Reshaping a minibinder against a putative gamma-glutamylcyclotransferase

A loop tryptophan is the landmark of this site on a putative gamma-glutamylcyclotransferase from Rhodospirillales, with a helix, strands and the chain's C-terminus nearby. Nothing here was measured; all structures and outcomes were predicted.

Target sequence: MTDDIQTRSMFFFGTLMDVEMLSAVLGRTPAAAEREAAFLRGMRRVYVANRPYPMLIPQAGGRVEGLLVHGLGDRDIERLGYYEGWEYVPEPVTVRTLAGREVATEMFTASSGVLPDSRDWKLDLWQRKHKPEALPKAVAAMAKLGRF

Starting 82-residue binder: MSALFRQLVRLFRELRRMLEDMIRRKGGVSSAERMELFRKLWEFFRIYRRLERENPDDPEMNREIERMHRELRRLIEELEEQ

Predicted starting complex, target first:
């Protein structure tokens, strides 16, 4: 018999800030009460070189807006890990909500082998230019993980 | 040779054995097995990243770390091709 189900939170700074993308990956839509705007200090969000998705680089005084999602169980984490790929790793991070609350949480970052581009990455541009292809690909990829 | 590097080698050997067994079975990877694989891979790469950060000028260690990384990549790619 399982005791309490322990849940986690995660901070999303890239393509999974899009709720449709996040829902496709999780296989469910997180409730509005489980999602809130937050930001990470000391970083800048740029493109990964030759890729349409972002990475973070250190930047004194920098600020990266994102989506903090609570209530993630083991199956959510498995699906996120599968989607992000084996070289992406959850790392501890502290973010700040718009109400000013600091939250110790995690975010996926590339473990190695990615190089930054000089351009800032913007979600709205990605949604117009890349999401129409990326969303069906995410749905197809998650279908391979199975309905279980 | 640091304790952290020895821990990385132990994780590599465990991961290699897990991946080789999964490949040999050809029966697919269950949800539980996939999650265990990810947890160990995440631990491996956290140590990997820390060693690179703390020892940027150790070419022998870096060559060994790169060898382990390439072997894991090869095995994962082979598993995914099934």
């Amino acid at each position: 018999m399982t005791d309490d189900i322990q849940t986690r939170s995660m901070f999303f700074f890239g393509t999974l800030m899009d709720v449709e993308m996040l829902s496709a990956v999780l296989g469910r839509t997180p409730a509005a009460a489980e999602r809130e705007a937050a930001f990470l200090r000391g970083m800048r969000r740029v493109y990964v070189a030759n890729r349409p998705y972002p990475m973070l680089i250190p930047q004194a005084g920098g600020r990266v807006e994102g989506l903090l999602v609570h209530g993630l169980g083991d199956r959510d984490i498995e699906r996120l890990g599968y989607y992000e790929g084996w070289e992406y790793v959850p790392e501890p991070v502290t973010v700040r909500t718009l109400a000013g609350r600091e939250v110790a949480t995690e975010m996926f970052t590339a473990s190695s082998g990615v190089l930054p581009d000089s351009r800032d990455w913007k979600l709205d541009l990605w949604q117009r230019k890349h999401k129409p292809e990326a969303l069906p690909k995410a749905v197809a990829a998650m279908a391979k993980l199975g309905r279980f | 040779m640091s304790a952290l590097f020895r821990q990385l080698v132990r994780l590599f050997r465990e991961l290699r054995r897990m991946l080789e067994d999964m490949i040999r079975r050809k029966g697919g990877v269950s949800s539980a097995e996939r999650m265990e694989l990810f947890r160990k891979l995440w631990e491996f790469f956290r140590i990997y990243r820390r060693l690179e950060r703390e020892n940027p000028d150790d070419p022998e260690m870096n060559r060994e770390i790169e060898r382990m990384h390439r072997e894991l990549r090869r095995l994962i790619e082979e598993l995914e091709e099934q």

The binder's second helix lay across the site, while its third met target Trp86 and Glu87. Each mutant was made from the working design, the best so far. Substituted residues always belong to the binder, and their contact partners to the target.

Leu41Thr + Trp42Phe + Arg49Ala altered the second helix. Leu41 had rested on Trp86, Arg49 had paired with Glu91, and Trp42 had sat among Ile77, Gly81, Val89, Pro90 and Phe108, hydrogen-bonding to the Tyr88 backbone. Against the starting design, predicted binding was much weaker. No reliable pose emerged, so blame is uncertain, though phenylalanine cannot donate tryptophan's side-chain hydrogen bond.

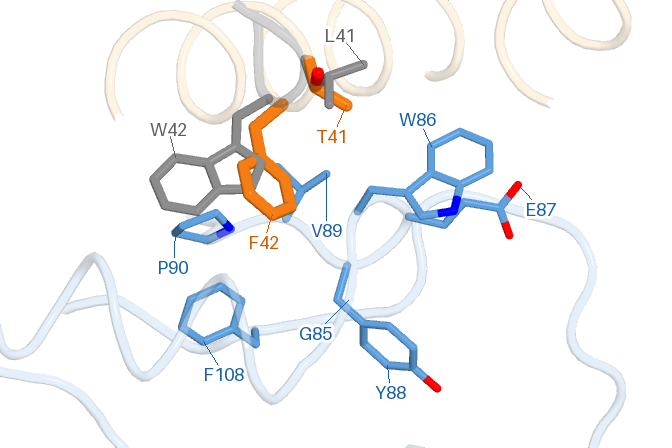
Trp42Phe and Leu41Thr on the earlier pose, old side chains gray and new orange, with target residues including Trp86 and Tyr88 blue. Each close-up shows one of several predicted models, with close polar atoms joined by dashes; only those that persist from model to model count as bonds in the text.

Gly28Pro + Phe38Tyr + Phe45Met changed a loop glycine without steady contacts and two second-helix rings: Phe38 against Gly81, Tyr82 and Trp86, and Phe45 against Trp86 and Ser111. The set appeared to boost modelled binding greatly and became the working design. Tyr38 kept the same partners, Met45 lay on Trp86 and Val89, Pro28 grazed Gly146, and binder Leu37 reached Phe148. A flexible methionine or a stiffer loop may have helped, but neither was isolated.

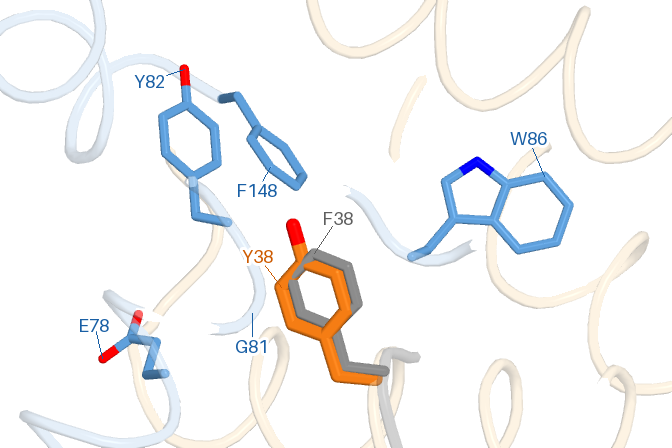
Phe38Tyr beside target Gly81, Tyr82 and Trp86.

Met35Leu replaced a second-helix residue touching Ile77 and Glu78. It was predicted to make the binder superior to the working design, and was kept. Leu35 added Asp74 to those partners, while binder Arg39 gained a salt bridge to Asp74 but approached the like-charged Arg8. Leucine probably fitted the target helix more snugly.

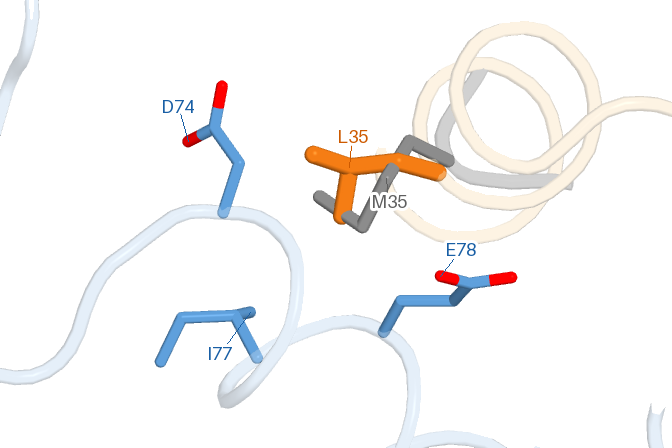
Met35Leu beside target Asp74, Ile77 and Glu78.

Leu37Gln + Arg39Lys + Glu52Asp + Arg73Lys spanned both helices. Leu37 had touched Phe148, Arg39 had paired with Asp74, Glu52 had brushed Ser112, and Arg73 had lain on Trp86 while pairing with Glu87. The mutant was computed to bind much more weakly and was dropped. Both salt bridges and the Leu37 contact vanished, suggesting that preserving charge need not preserve reach or geometry.

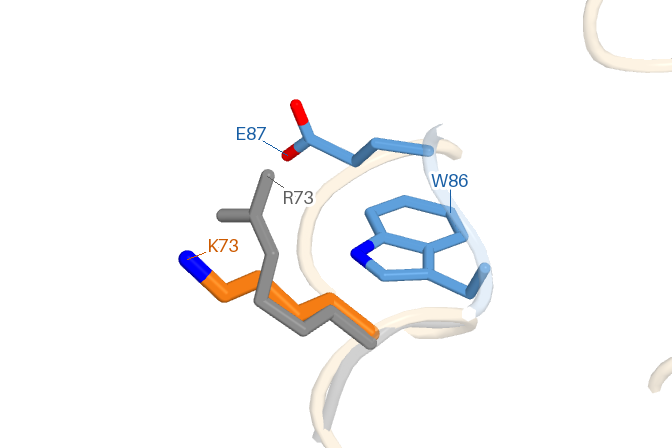
Arg73Lys beside target Trp86 and Glu87.

Leu41Val + Trp42Tyr + Glu80Asp changed the leucine on Trp86, the tryptophan between target helix and strands, and a third-helix glutamate against Phe148. Versus the working design, the prediction was far weaker binding. The binder could not be placed with confidence; three smaller side chains may have left the interface underfilled.

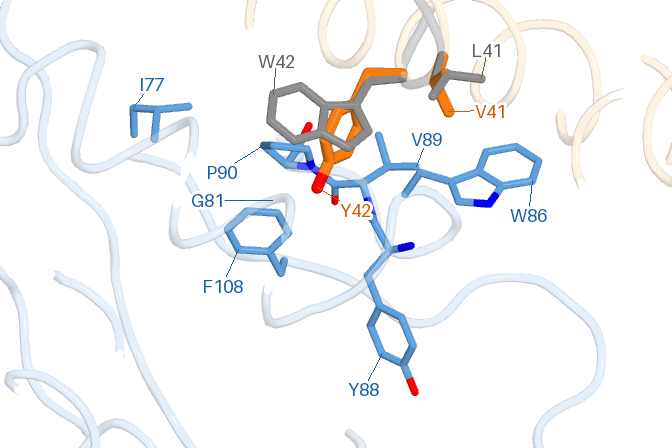
Trp42Tyr and Leu41Val on the earlier pose, near target Ile77, Trp86 and Phe108.

Leu35Ile swapped the residue covering Asp74, Ile77 and Glu78 for its isomer. This appeared to compromise predicted binding, so leucine stayed. Ile35 lost Ile77, perhaps because it branches closer to the backbone. Among methionine, leucine and isoleucine, only leucine reached all three partners.

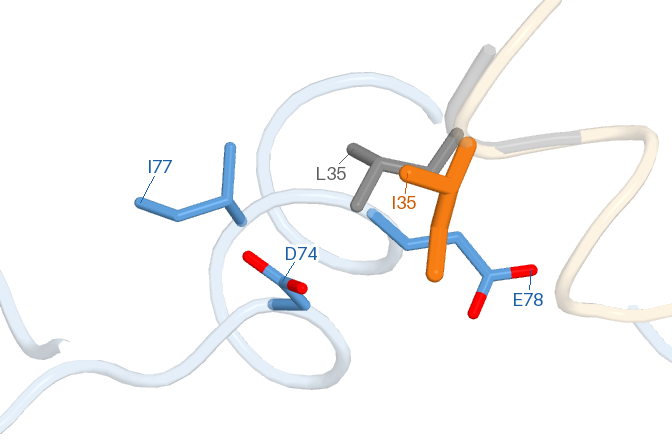
Leu35Ile beside target Asp74, Ile77 and Glu78.

Arg34Ile replaced a second-helix arginine that paired with Glu78, lay against Leu145 and Phe148, and hydrogen-bonded to the Phe148 backbone. The resulting binder was expected to be far inferior. Ile34 kept only the packing on Phe148, and binder Leu35 lost Ile77. Arginine's length and charge probably tied the target's helix and tail to the binder together.

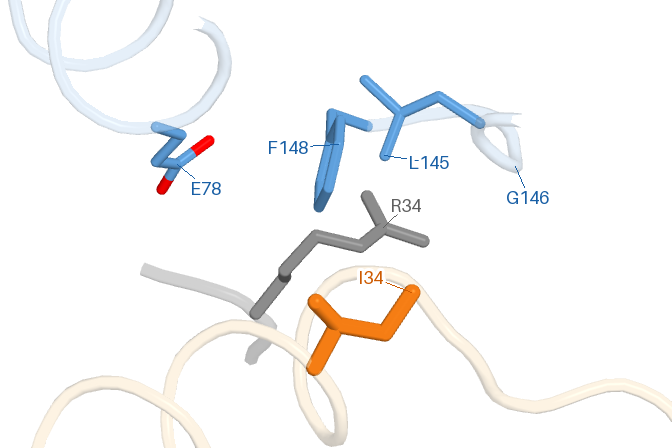
Arg34Ile beside target Glu78, Leu145 and Phe148.

Met1His + Gly27Glu + Val29Ile + Tyr48Lys involved two loop residues without steady partners, a loop valine on Phe148, and a second-helix tyrosine skimming Ser112. This mutant was predicted to bind tighter and was carried forward. Ile29 made a backbone-to-backbone hydrogen bond with Phe148, Lys48 hydrogen-bonded to Ser112, and binder Pro28 met Arg147. Either edge of the interface could account for the gain.

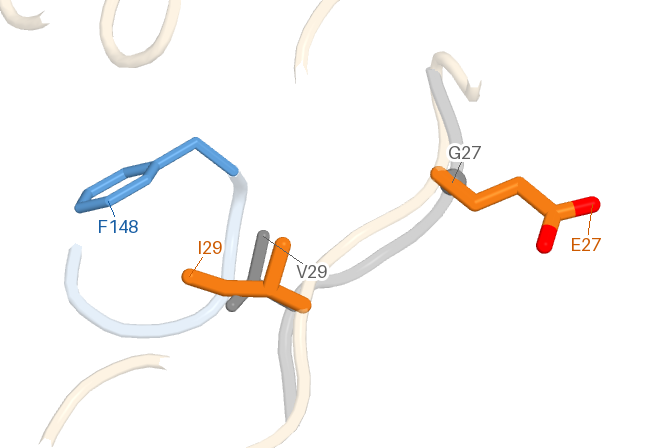
Val29Ile and Gly27Glu with target Phe148.

Pro28Ala + Tyr38Gln + Ile76Leu changed the proline on Arg147, the ring on Gly81, Tyr82 and Trp86, and a third-helix contact with Trp86. Computed binding was much weaker than the working design's. Leu76 still touched Trp86, but Ala28 had no steady partner, and Gln38 traded ring packing for a hydrogen bond to the Glu78 backbone, probably poor compensation.

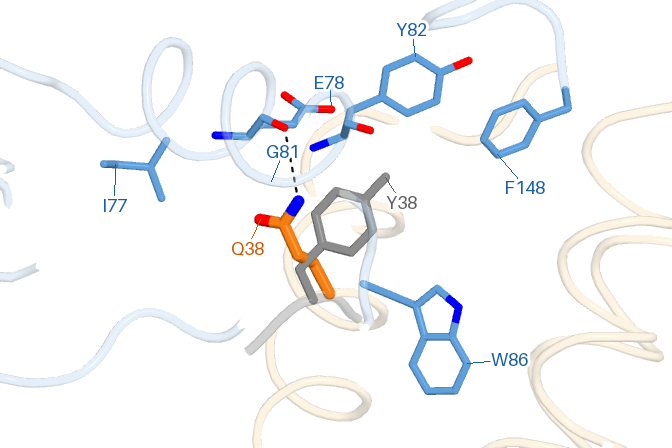
Tyr38Gln beside target Glu78, Gly81, Tyr82 and Trp86.

Ser30Thr + Arg39Gln + Ile76Val altered a loop serine lacking steady contacts, the arginine near Asp74 and Arg8, and the isoleucine on Trp86. Together they appeared to improve predicted binding and were adopted. Val76 stayed on Trp86, which gained packing from binder Trp42 and lost it from Tyr38 and Arg73. Gln39 shed both the salt bridge and the repulsion. That trade may have helped, although Lys39 had made it too, in a mutant that fared badly.

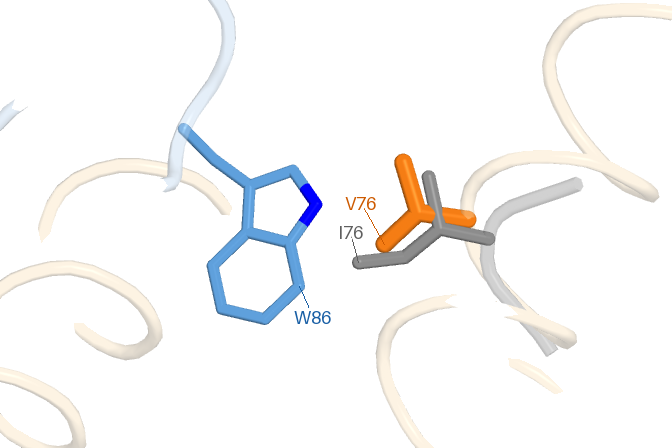
Ile76Val beside target Trp86.

Tyr38Phe + Glu80Arg + Gln82Met changed the ring now on Glu78, Gly81 and Tyr82, the glutamate on Tyr82 and Phe148, and the binder's terminal residue, which grazed Arg147. In the model, they made the binder inferior to the working design. Phe38 picked up Trp86 and Phe148, but Arg80 lost Tyr82, and the binder loop lost its Phe148 hydrogen bond. Those losses may have outweighed the new packing.

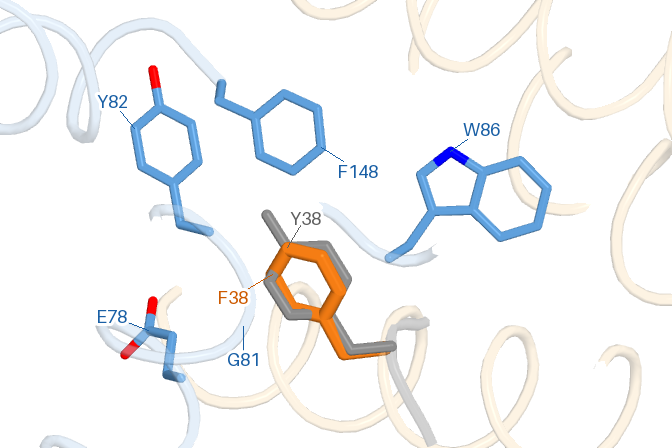
Tyr38Phe beside target Tyr82, Trp86 and Phe148.

Pro28Ala + Tyr38Leu + Arg49Met + Leu72Lys replaced the proline against the target's tail, the same ring, a partner of Glu91, and a third-helix leucine on Trp86. The mutant was expected to bind far more weakly. Ala28 and Lys72 made no lasting contacts, Leu38 missed Glu78 and Tyr82, and Met49 only brushed Val89 and Glu91. Lost nonpolar packing was a plausible cause.

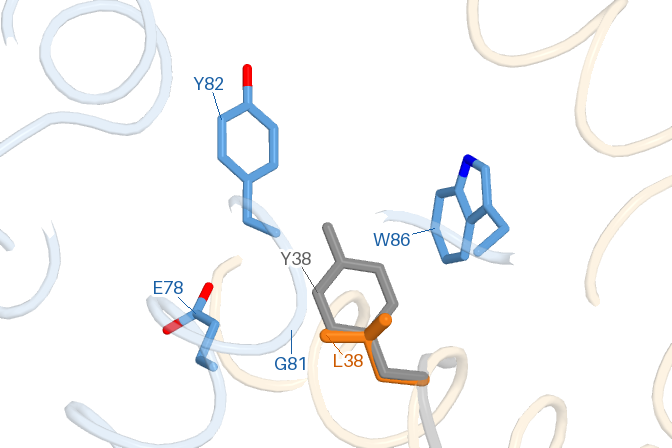
Tyr38Leu beside target Gly81, Tyr82 and Trp86.

Pro28Asp + Trp42Tyr + Met45Phe + Arg46His revisited that proline and the central tryptophan, along with Met45 on Trp86, Glu87 and Val89, and Arg46, which held Val89, the Pro90 backbone and Glu91. Against the working design, modelled binding was much weaker. There was no trustworthy pose to explain it, as with every mutant that replaced Trp42.

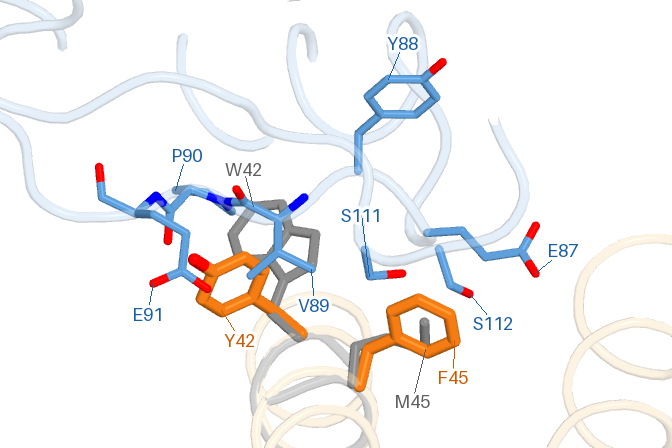
Trp42Tyr and Met45Phe on the earlier pose, near target Tyr88, Val89 and Pro90.

Arg34Met + Arg46Asp + Leu72Phe changed the arginines paired with Glu78 and Glu91 and a leucine on Trp86. The combination appeared to compromise predicted binding severely, leaving no dependable placement. Removing two positive charges and adding a negative one presumably suited this acidic surface poorly.

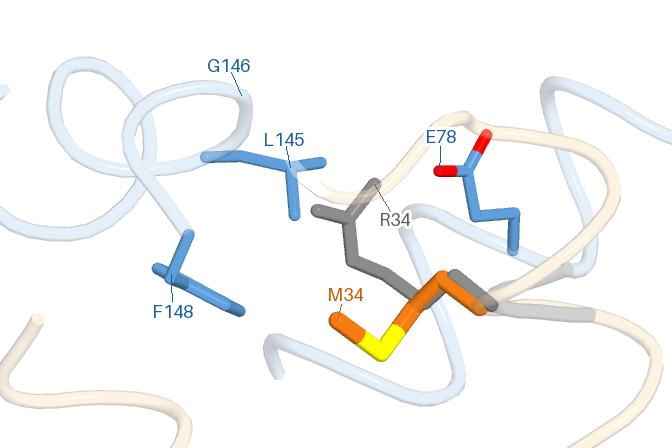
Arg34Met on the earlier pose, near target Glu78, Leu145 and Phe148.

Arg34Leu changed only the arginine spanning Glu78, Leu145 and Phe148. It was computed to leave the binder far inferior. Leu34 still touched Glu78 and Phe148 but offered neither salt bridge nor hydrogen bond. As with isoleucine, packing alone seemed insufficient.

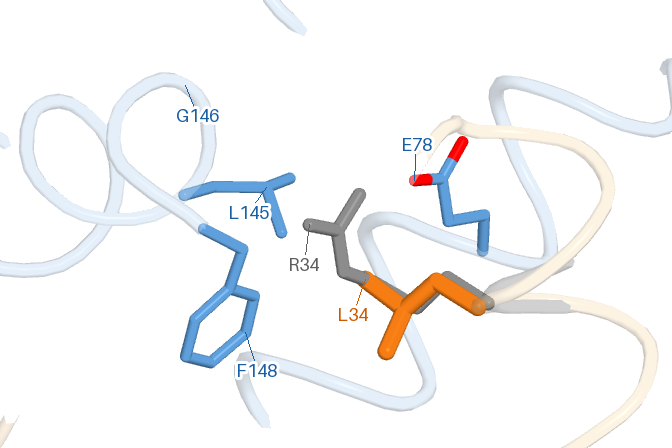
Arg34Leu beside target Glu78, Leu145 and Phe148.

Arg49Val replaced a second-helix arginine salt-bridged to Glu91. Mutant and working design were predicted to bind about the same, and arginine stayed. Val49 merely grazed Ser111. The bridge was perhaps dispensable because binder Arg46 also paired with Glu91, which suggests that the earlier Arg49Ala and Arg49Met mutants suffered mainly from their other substitutions.

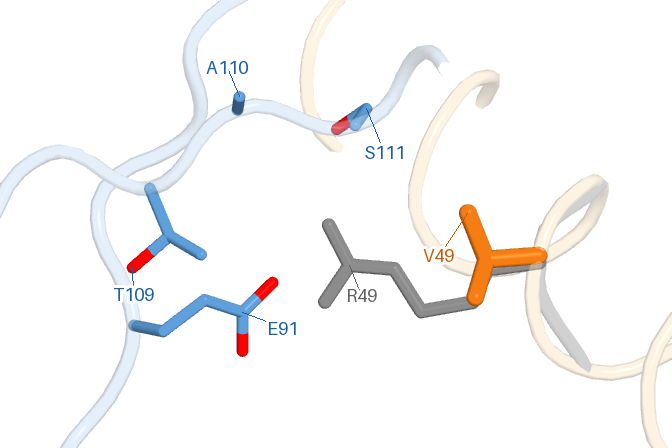
Arg49Val beside target Glu91 and Ser111.

The best design overall carried Met1His + Gly27Glu + Gly28Pro + Val29Ile + Ser30Thr + Met35Leu + Phe38Tyr + Arg39Gln + Phe45Met + Tyr48Lys + Ile76Val. Its interface was confidently modelled, and its predicted binding was far better than at the start.

Final sequence: HSALFRQLVRLFRELRRMLEDMIRRKEPITSAERLELYQKLWEFMRIKRRLERENPDDPEMNREIERMHRELRRLVEELEEQ

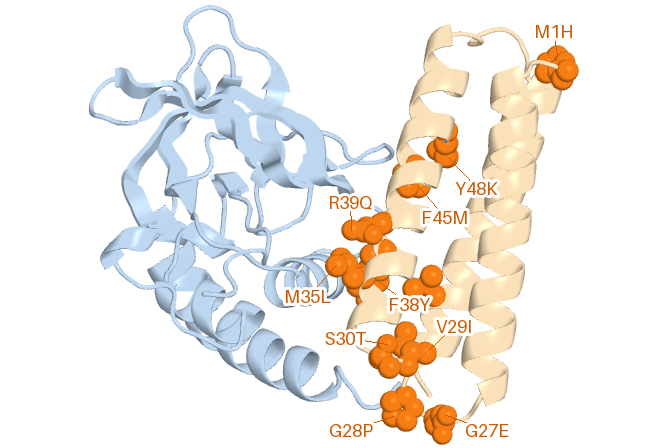
The final complex, target pale blue and binder pale orange, with side chains that differ from the start as orange spheres.

For this target, the predictions favor arginine at binder position 34, linking Glu78 to the Phe148 backbone, and leucine at 35 against the target helix; single substitutions support both. Less directly, they favor tryptophan at 42 between helix and strands, an aromatic ring at 38, arginine at 46 facing Glu91, and a loop with proline at 28 along the target's tail. Around target Trp86 they favor nonpolar side chains at 41, 45, 72 and 76, with binder His69 and Arg73 engaging Glu87. Position 49 can spare its charge. They argue against aliphatic replacements at 34, isoleucine at 35 and, from combined substitutions only, smaller rings at 42 or polar residues in place of the leucines on Trp86.